Designing a minibinder against a Bacillales acetyltransferase

The target is an acetyltransferase from Bacillales, or possibly one domain of it. Its binding site spans several strands, neighboring loops and part of a helix.

Target sequence: MQIKKGTNKFYVGEDENNFLAQMTYVPSGEGMIIIDHTEVSDELRGQHVGKDLVEAGVTYARENNLKIVPLCPFAKSVFDKTPEYEDVLKN

Starting binder, 65 residues: SKFEKTFGLKKEHIDEMMKYAKANSLESFKKYAIQFVSPDRLKHAGDNLDIFLFYMYLRFRRGEQ

Predicted complex (target, then binder):
Amino acid sequence: MQIKKGTNKFYVGEDENNFLAQMTYVPSGEGMIIIDHTEVSDELRGQHVGKDLVEAGVTYARENNLKIVPLCPFAKSVFDKTPEYEDVLKN
Amino acid sequence: SKFEKTFGLKKEHIDEMMKYAKANSLESFKKYAIQFVSPDRLKHAGDNLDIFLFYMYLRFRRGEQ
């Protein structure tokens, strides 16, 4: 599945307003982004799209020298299970 | 709004908190807003009420719900 970047989000779909999955974030203005929502349509269930969305967010944070606050419960669980993402995790 | 649907907050409380956030400091907002945030809503904010209050402040200062 191709992960695309939109305005304050990553998504899978035709465009950022017609998506089958998305992960949204809020820029803090402090070198930090807050992941506040993740949703995956039933059509993509079982394809690990949620994890791929988080991975895209981590890559984005690394490329832009940002830290991530995983406020969304799904994103939080991925970070808890993925020590490799510690470099971008905000304490 | 996301605060109504995802976090279960009442529209009237959201309106009051947004008005307060636009006129007051983050620390004053946190003290004010805690009366509207139940412990049950912390599940969506992860383990930290402080982070959730900060997040609300950022959204409200930007006119977002």

At the start, binder K2 in helix 1 lies against target H37 and forms a salt bridge with target D36. From binder helix 5, I51 touches target V69, Y55 lies across target V26, I34, D36 and L71, and R59 pairs with target D36. All structures and outcomes here are computed predictions, untested by experiment. Mutations are always in the binder, and each variant is built from and compared with the best design so far.

1. R41M and H44V replace two helix 4 residues that have no steady contact with the target. The pair pushes predicted binding sharply upward, and both are carried forward. V44 rests on target P73 and K76, while M41 grazes target L71 and P73. Binder N48 also gains target V69, and binder I51 gains target I34, though binder Y55 leaves target V26. Nonpolar side chains probably suit this largely hydrophobic patch, but neither mutation can be credited alone.

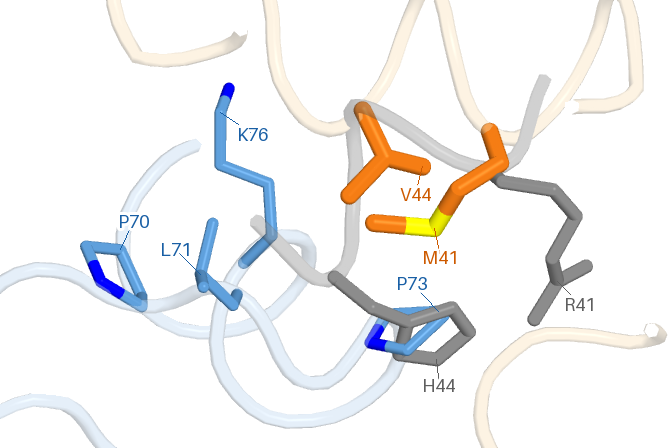
R41M and H44V near target P70, L71, P73 and K76 (blue), with old side chains in gray, new ones in orange and the old binder laid onto the new pose. These views use one predicted model apiece and draw its polar contacts as dashes; the discussion ignores those that don't recur across predictions.

2. I51F puts an aromatic ring where isoleucine touches target I34 and V69. The model reports severely impaired binding, so I51 stays. The binder cannot be placed reliably, leaving its new contacts unknown. The ring may fit poorly against these strands.

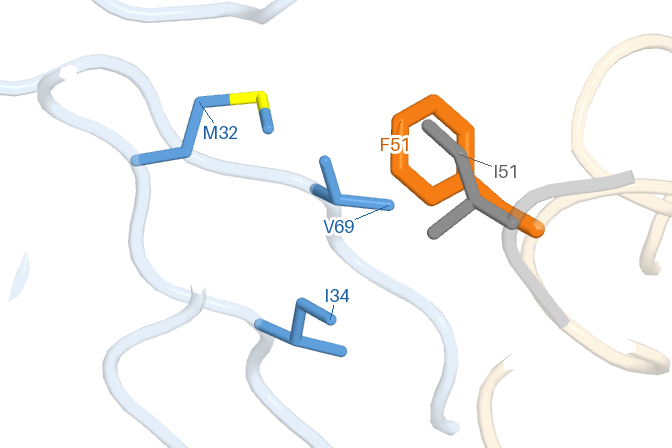
I51F with target M32, I34 and V69.

3. V44D introduces a negative charge where valine meets target P73 and K76. This variant is predicted to be a much weaker binder than the best design so far. D44 only brushes target K76, and binder F7 loses contact with target D36. The nearby lysine apparently cannot compensate for lost nonpolar packing.

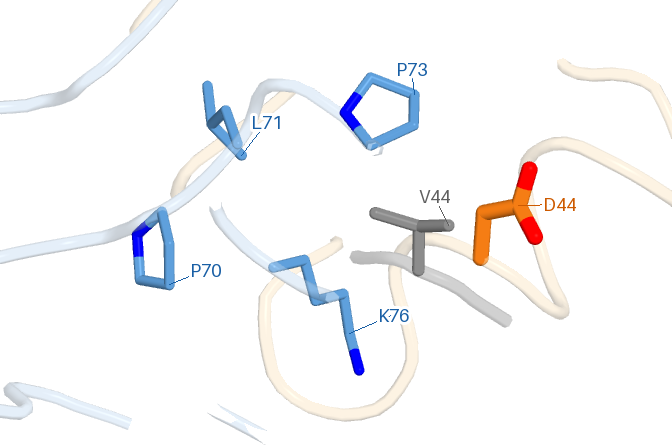
V44D with target P70, L71, P73 and K76.

4. K2L and Y55L replace a lysine touching target H37 and a tyrosine that lies against target D36 and L71, hydrogen bonding to the former. Together they push predicted binding steeply downward. L2 still touches target H37, but L55 scarcely reaches target I34 and L71, and binder R59 loses its salt bridge. Removing the tyrosine is a plausible cause, although this variant cannot separate the two mutations.

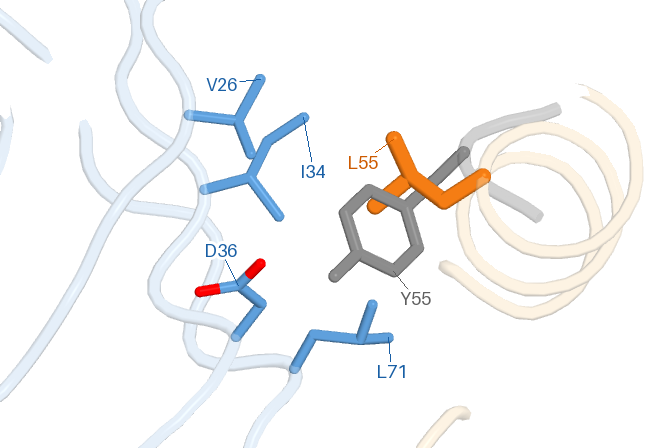
Y55L with target V26, I34, D36 and L71.

5. F54E places a charge at a helix 5 position with no steady target contact. The model reports improved binding, and the mutation is carried forward. E54 makes no steady contact either, though binder Y55 regains target V26. The effect may be indirect, and the contacts do not establish its cause.

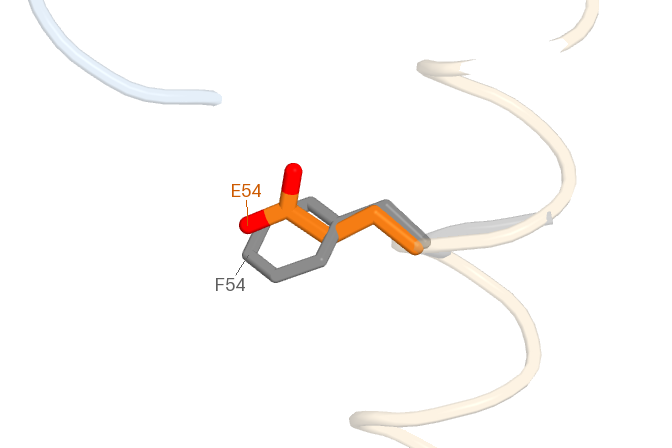
F54E, with no target residue close enough to draw.

6. K2V removes a lysine that touches target H37 and pairs with target D36, while I51E replaces the isoleucine on target I34 and V69. The variant is expected to bind far more weakly than the best design so far. V2 retains only target H37, and E51 forms a salt bridge with target K90 in place of its hydrophobic contacts. That exchange is probably unfavorable, though either mutation could contribute.

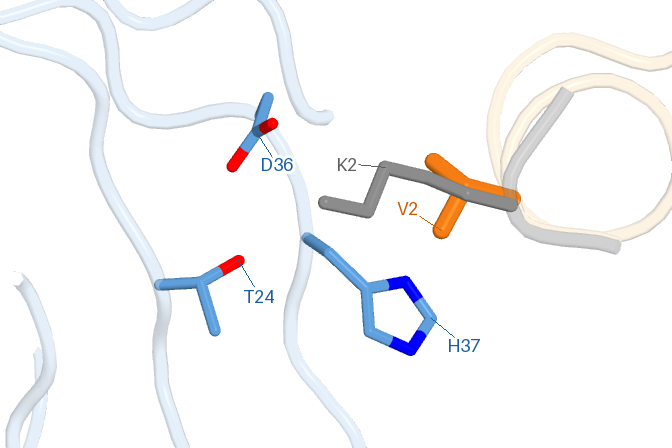
K2V with target T24, D36 and H37.

7. K2R alters the lysine beside target D36 and H37, and M41I alters the methionine now resting on target L71. The pair drives computed binding far downward. R2 keeps the salt bridge and adds a hydrogen bond to target T24, but I41 merely grazes target P73, and binder Y55 loses target V26 and I34. Branched isoleucine may lack methionine's reach, although the arginine could also disturb the fit.

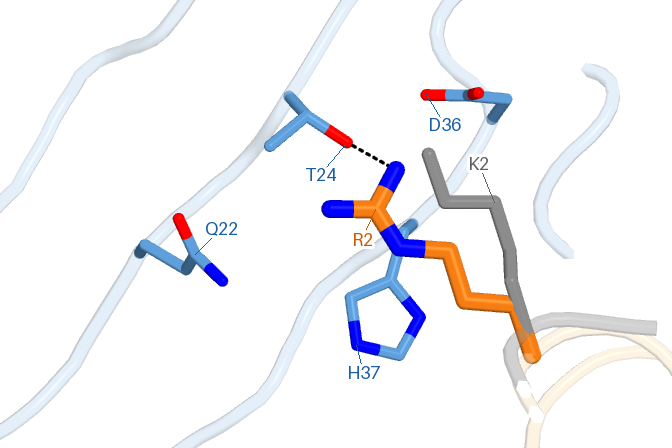
K2R with target Q22, T24, D36 and H37.

8. N48D changes a loop residue on target V69, and F52L changes a helix 5 residue on target L71. Model output for the pair shows greatly impaired binding. Both contacts persist, and D48 adds a hydrogen bond to target N91. However, binder F7 trades target D36 and L71 for P73, and binder R59 loses its salt bridge. This rearrangement may be the cost, but it cannot be assigned to either mutation.

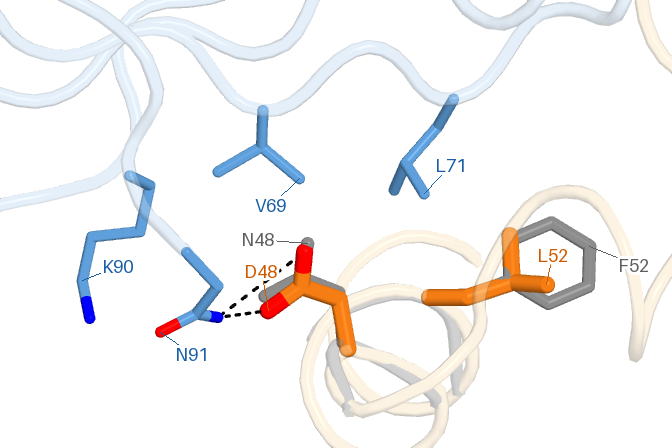
N48D and F52L with target V69, L71, K90 and N91.

9. L58N puts a polar side chain at a helix 5 position without steady target contact. In predicted binding, this variant is about level with the best design so far, so L58 stays. N58 does not engage the target either, which probably explains the tolerance.

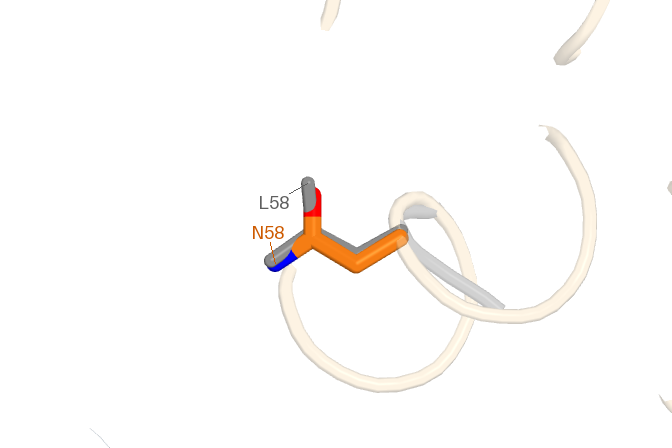
L58N, with no target residue close enough to draw.

10. F7I removes the helix 1 ring that lies against target D36 and L71. It pushes modelled binding sharply downward. I7 has no steady target contact, and binder R59 loses its salt bridge, despite new contacts from binder K2 and T6. The ring probably spans a gap that isoleucine cannot fill.

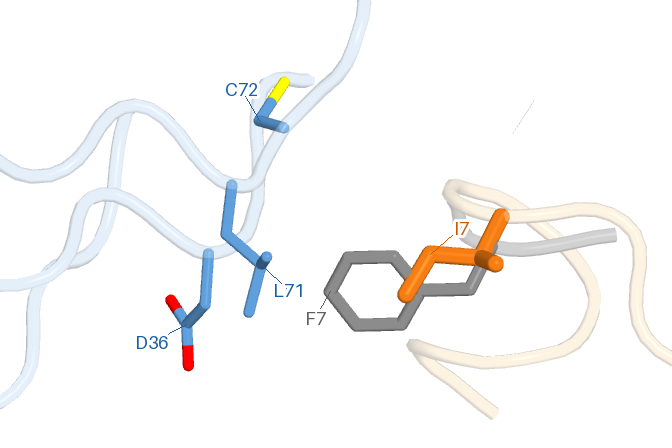
F7I with target D36, L71 and C72.

11. V37I slightly enlarges a binder loop residue that has no steady target contact. The model reports essentially unaltered binding, and the mutation is not kept. I37 likewise finds no partner, so the extra carbon seems to add nothing to the interface.

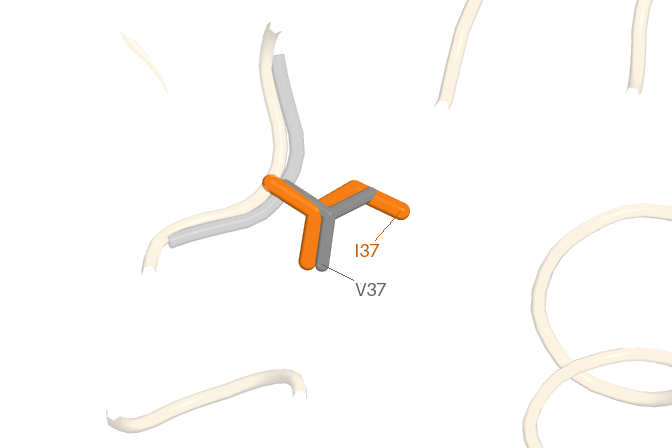
V37I, with no target residue close enough to draw.

12. F52M exchanges the ring on target L71 for a flexible chain. The variant is predicted to be a weaker binder than the best design so far. M52 still touches target L71, but binder T6 trades target H37 and C72 for P73, and binder F7 loses target D36. The rigid ring may help position helix 1, consistent with the changes in variant 8.

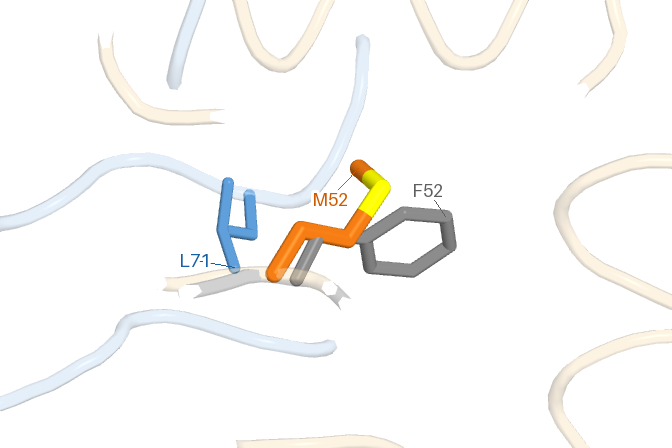
F52M with target L71.

13. K2L, now alone, replaces the lysine that touches target H37 and pairs with target D36. Basically, it moves predicted binding neither way, and K2 stays. L2 keeps only the contact with target H37, so this salt bridge appears dispensable. That points to Y55L as the main liability in variant 4 and, less directly, to I51E in variant 6.

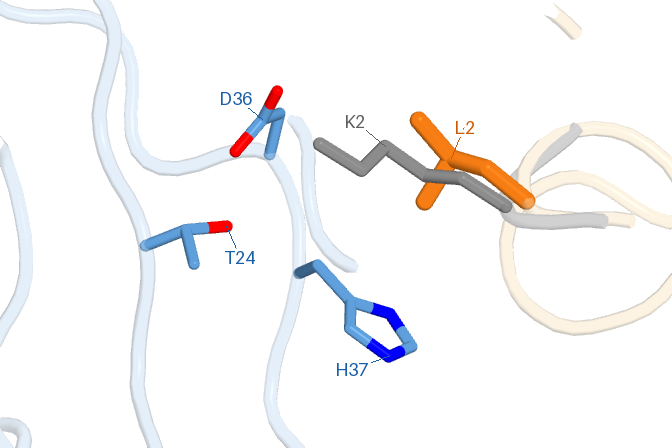
K2L with target T24, D36 and H37.

14. Y55F removes the hydroxyl from a tyrosine that covers target V26, I34 and D36 and hydrogen bonds to the last. Model output for Y55F shows impaired binding. F55 keeps the packing and also reaches target L71, but cannot form the hydrogen bond. The hydroxyl therefore seems to contribute beyond what the ring provides.

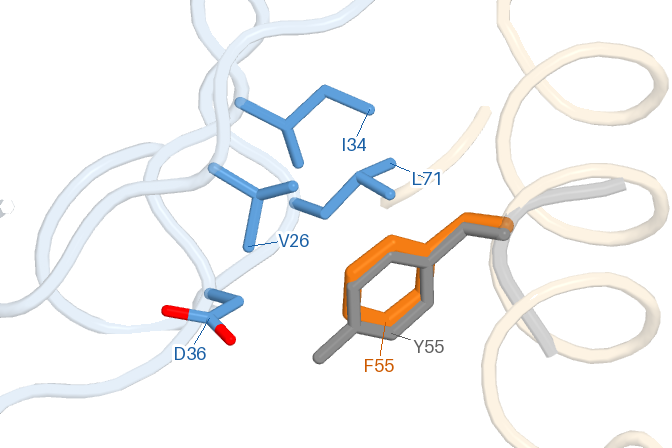
Y55F with target V26, I34, D36 and L71.

15. V44Q substitutes a longer, polar side chain for the valine on target P73 and K76. This variant is computed to bind much more weakly than the best design so far. Q44 keeps only target P73, binder F7 loses target D36, and binder Y55 loses target V26. Even an uncharged polar group seems a poor match here.

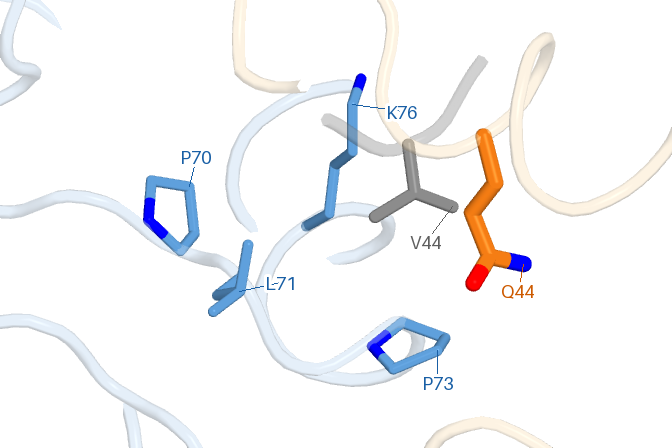
V44Q with target P70, L71, P73 and K76.

16. N48R puts a long, positive side chain in place of the loop asparagine on target V69. It sends predicted binding steeply downward. R48 reaches instead to target L89 and hydrogen bonds to the backbone of target K90. Binder I51 loses target I34 and binder Y55 loses target V26, suggesting that the new contacts come at the expense of helix 5 packing.

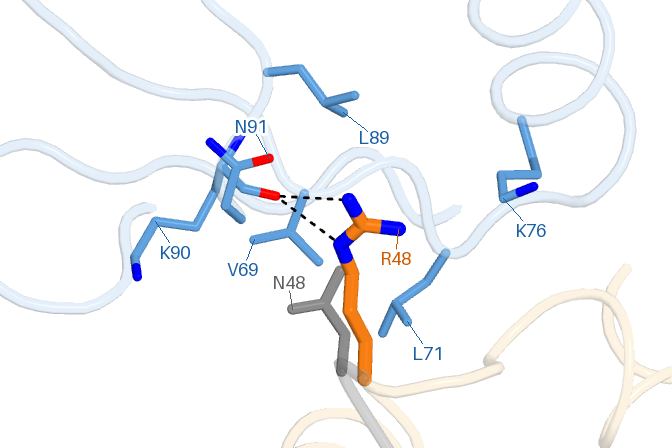
N48R with target V69, L71, K76, L89, K90 and N91.

17. V44F places a large nonpolar ring where valine meets target P73 and K76. The model reports severely impaired binding. F44 keeps target P73 but loses K76, and binder F7 again leaves target D36. Hydrophobicity alone appears insufficient, and the side chain probably must be compact too.

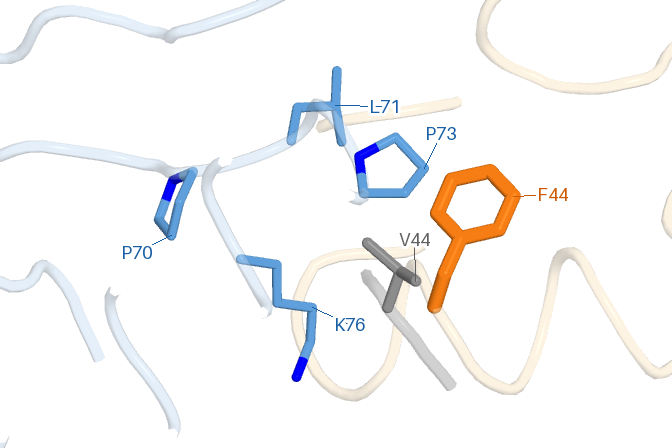
V44F with target P70, L71, P73 and K76.

18. T6I replaces a threonine that hydrogen bonds to target H37 and touches target C72, while V44Y replaces the valine on target P73 and K76. The variant is predicted to be a far weaker binder than the best design so far. The binder shifts, with Y44 touching target L71 and P73 and hydrogen bonding to the backbone of target D36. I6 has no steady contact, and binder K2 loses target D36 and H37. Bulk at position 44 may force the shift, though T6I could share the blame.

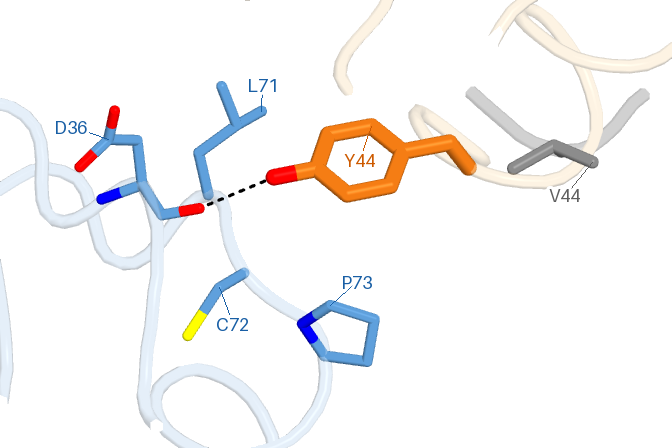
V44Y with target D36, L71, C72 and P73, the old binder laid onto the new pose.

The best design overall is variant 5, which carries R41M, H44V and F54E. Its interface is modelled with confidence, and its predicted binding is far better than that of the start.

Final sequence: SKFEKTFGLKKEHIDEMMKYAKANSLESFKKYAIQFVSPDMLKVAGDNLDIFLEYMYLRFRRGEQ

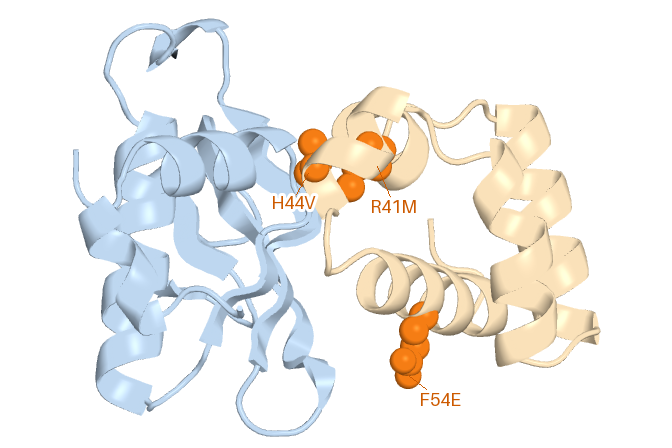
The final complex, with the target in pale blue, the binder in pale orange and side chains that differ from the start as orange spheres.

The predictions favor closely fitted nonpolar packing across target V26, I34, V69, L71 and P73, with polar contacts to target D36. On the binder, that means a compact valine at 44, isoleucine at 51, phenylalanines at 7 and 52, and tyrosine at 55 for both ring and hydroxyl. Binder N48 on target V69 is preferred to arginine, and glutamate is preferred to phenylalanine at binder position 54, despite making no steady contact. Binder M41 on target L71, T6 on target H37 and R59 on target D36 belong to the favored interface, but none is tested alone.

Binder positions 2, 37 and 58 tolerate the single mutations tried. The predictions disfavor polar or bulky residues at binder position 44, a ring or probably a charge at 51, and removal of the rings at 7, 52 and 55. They also disfavor variants that gain a hydrogen bond or salt bridge while giving up this central packing.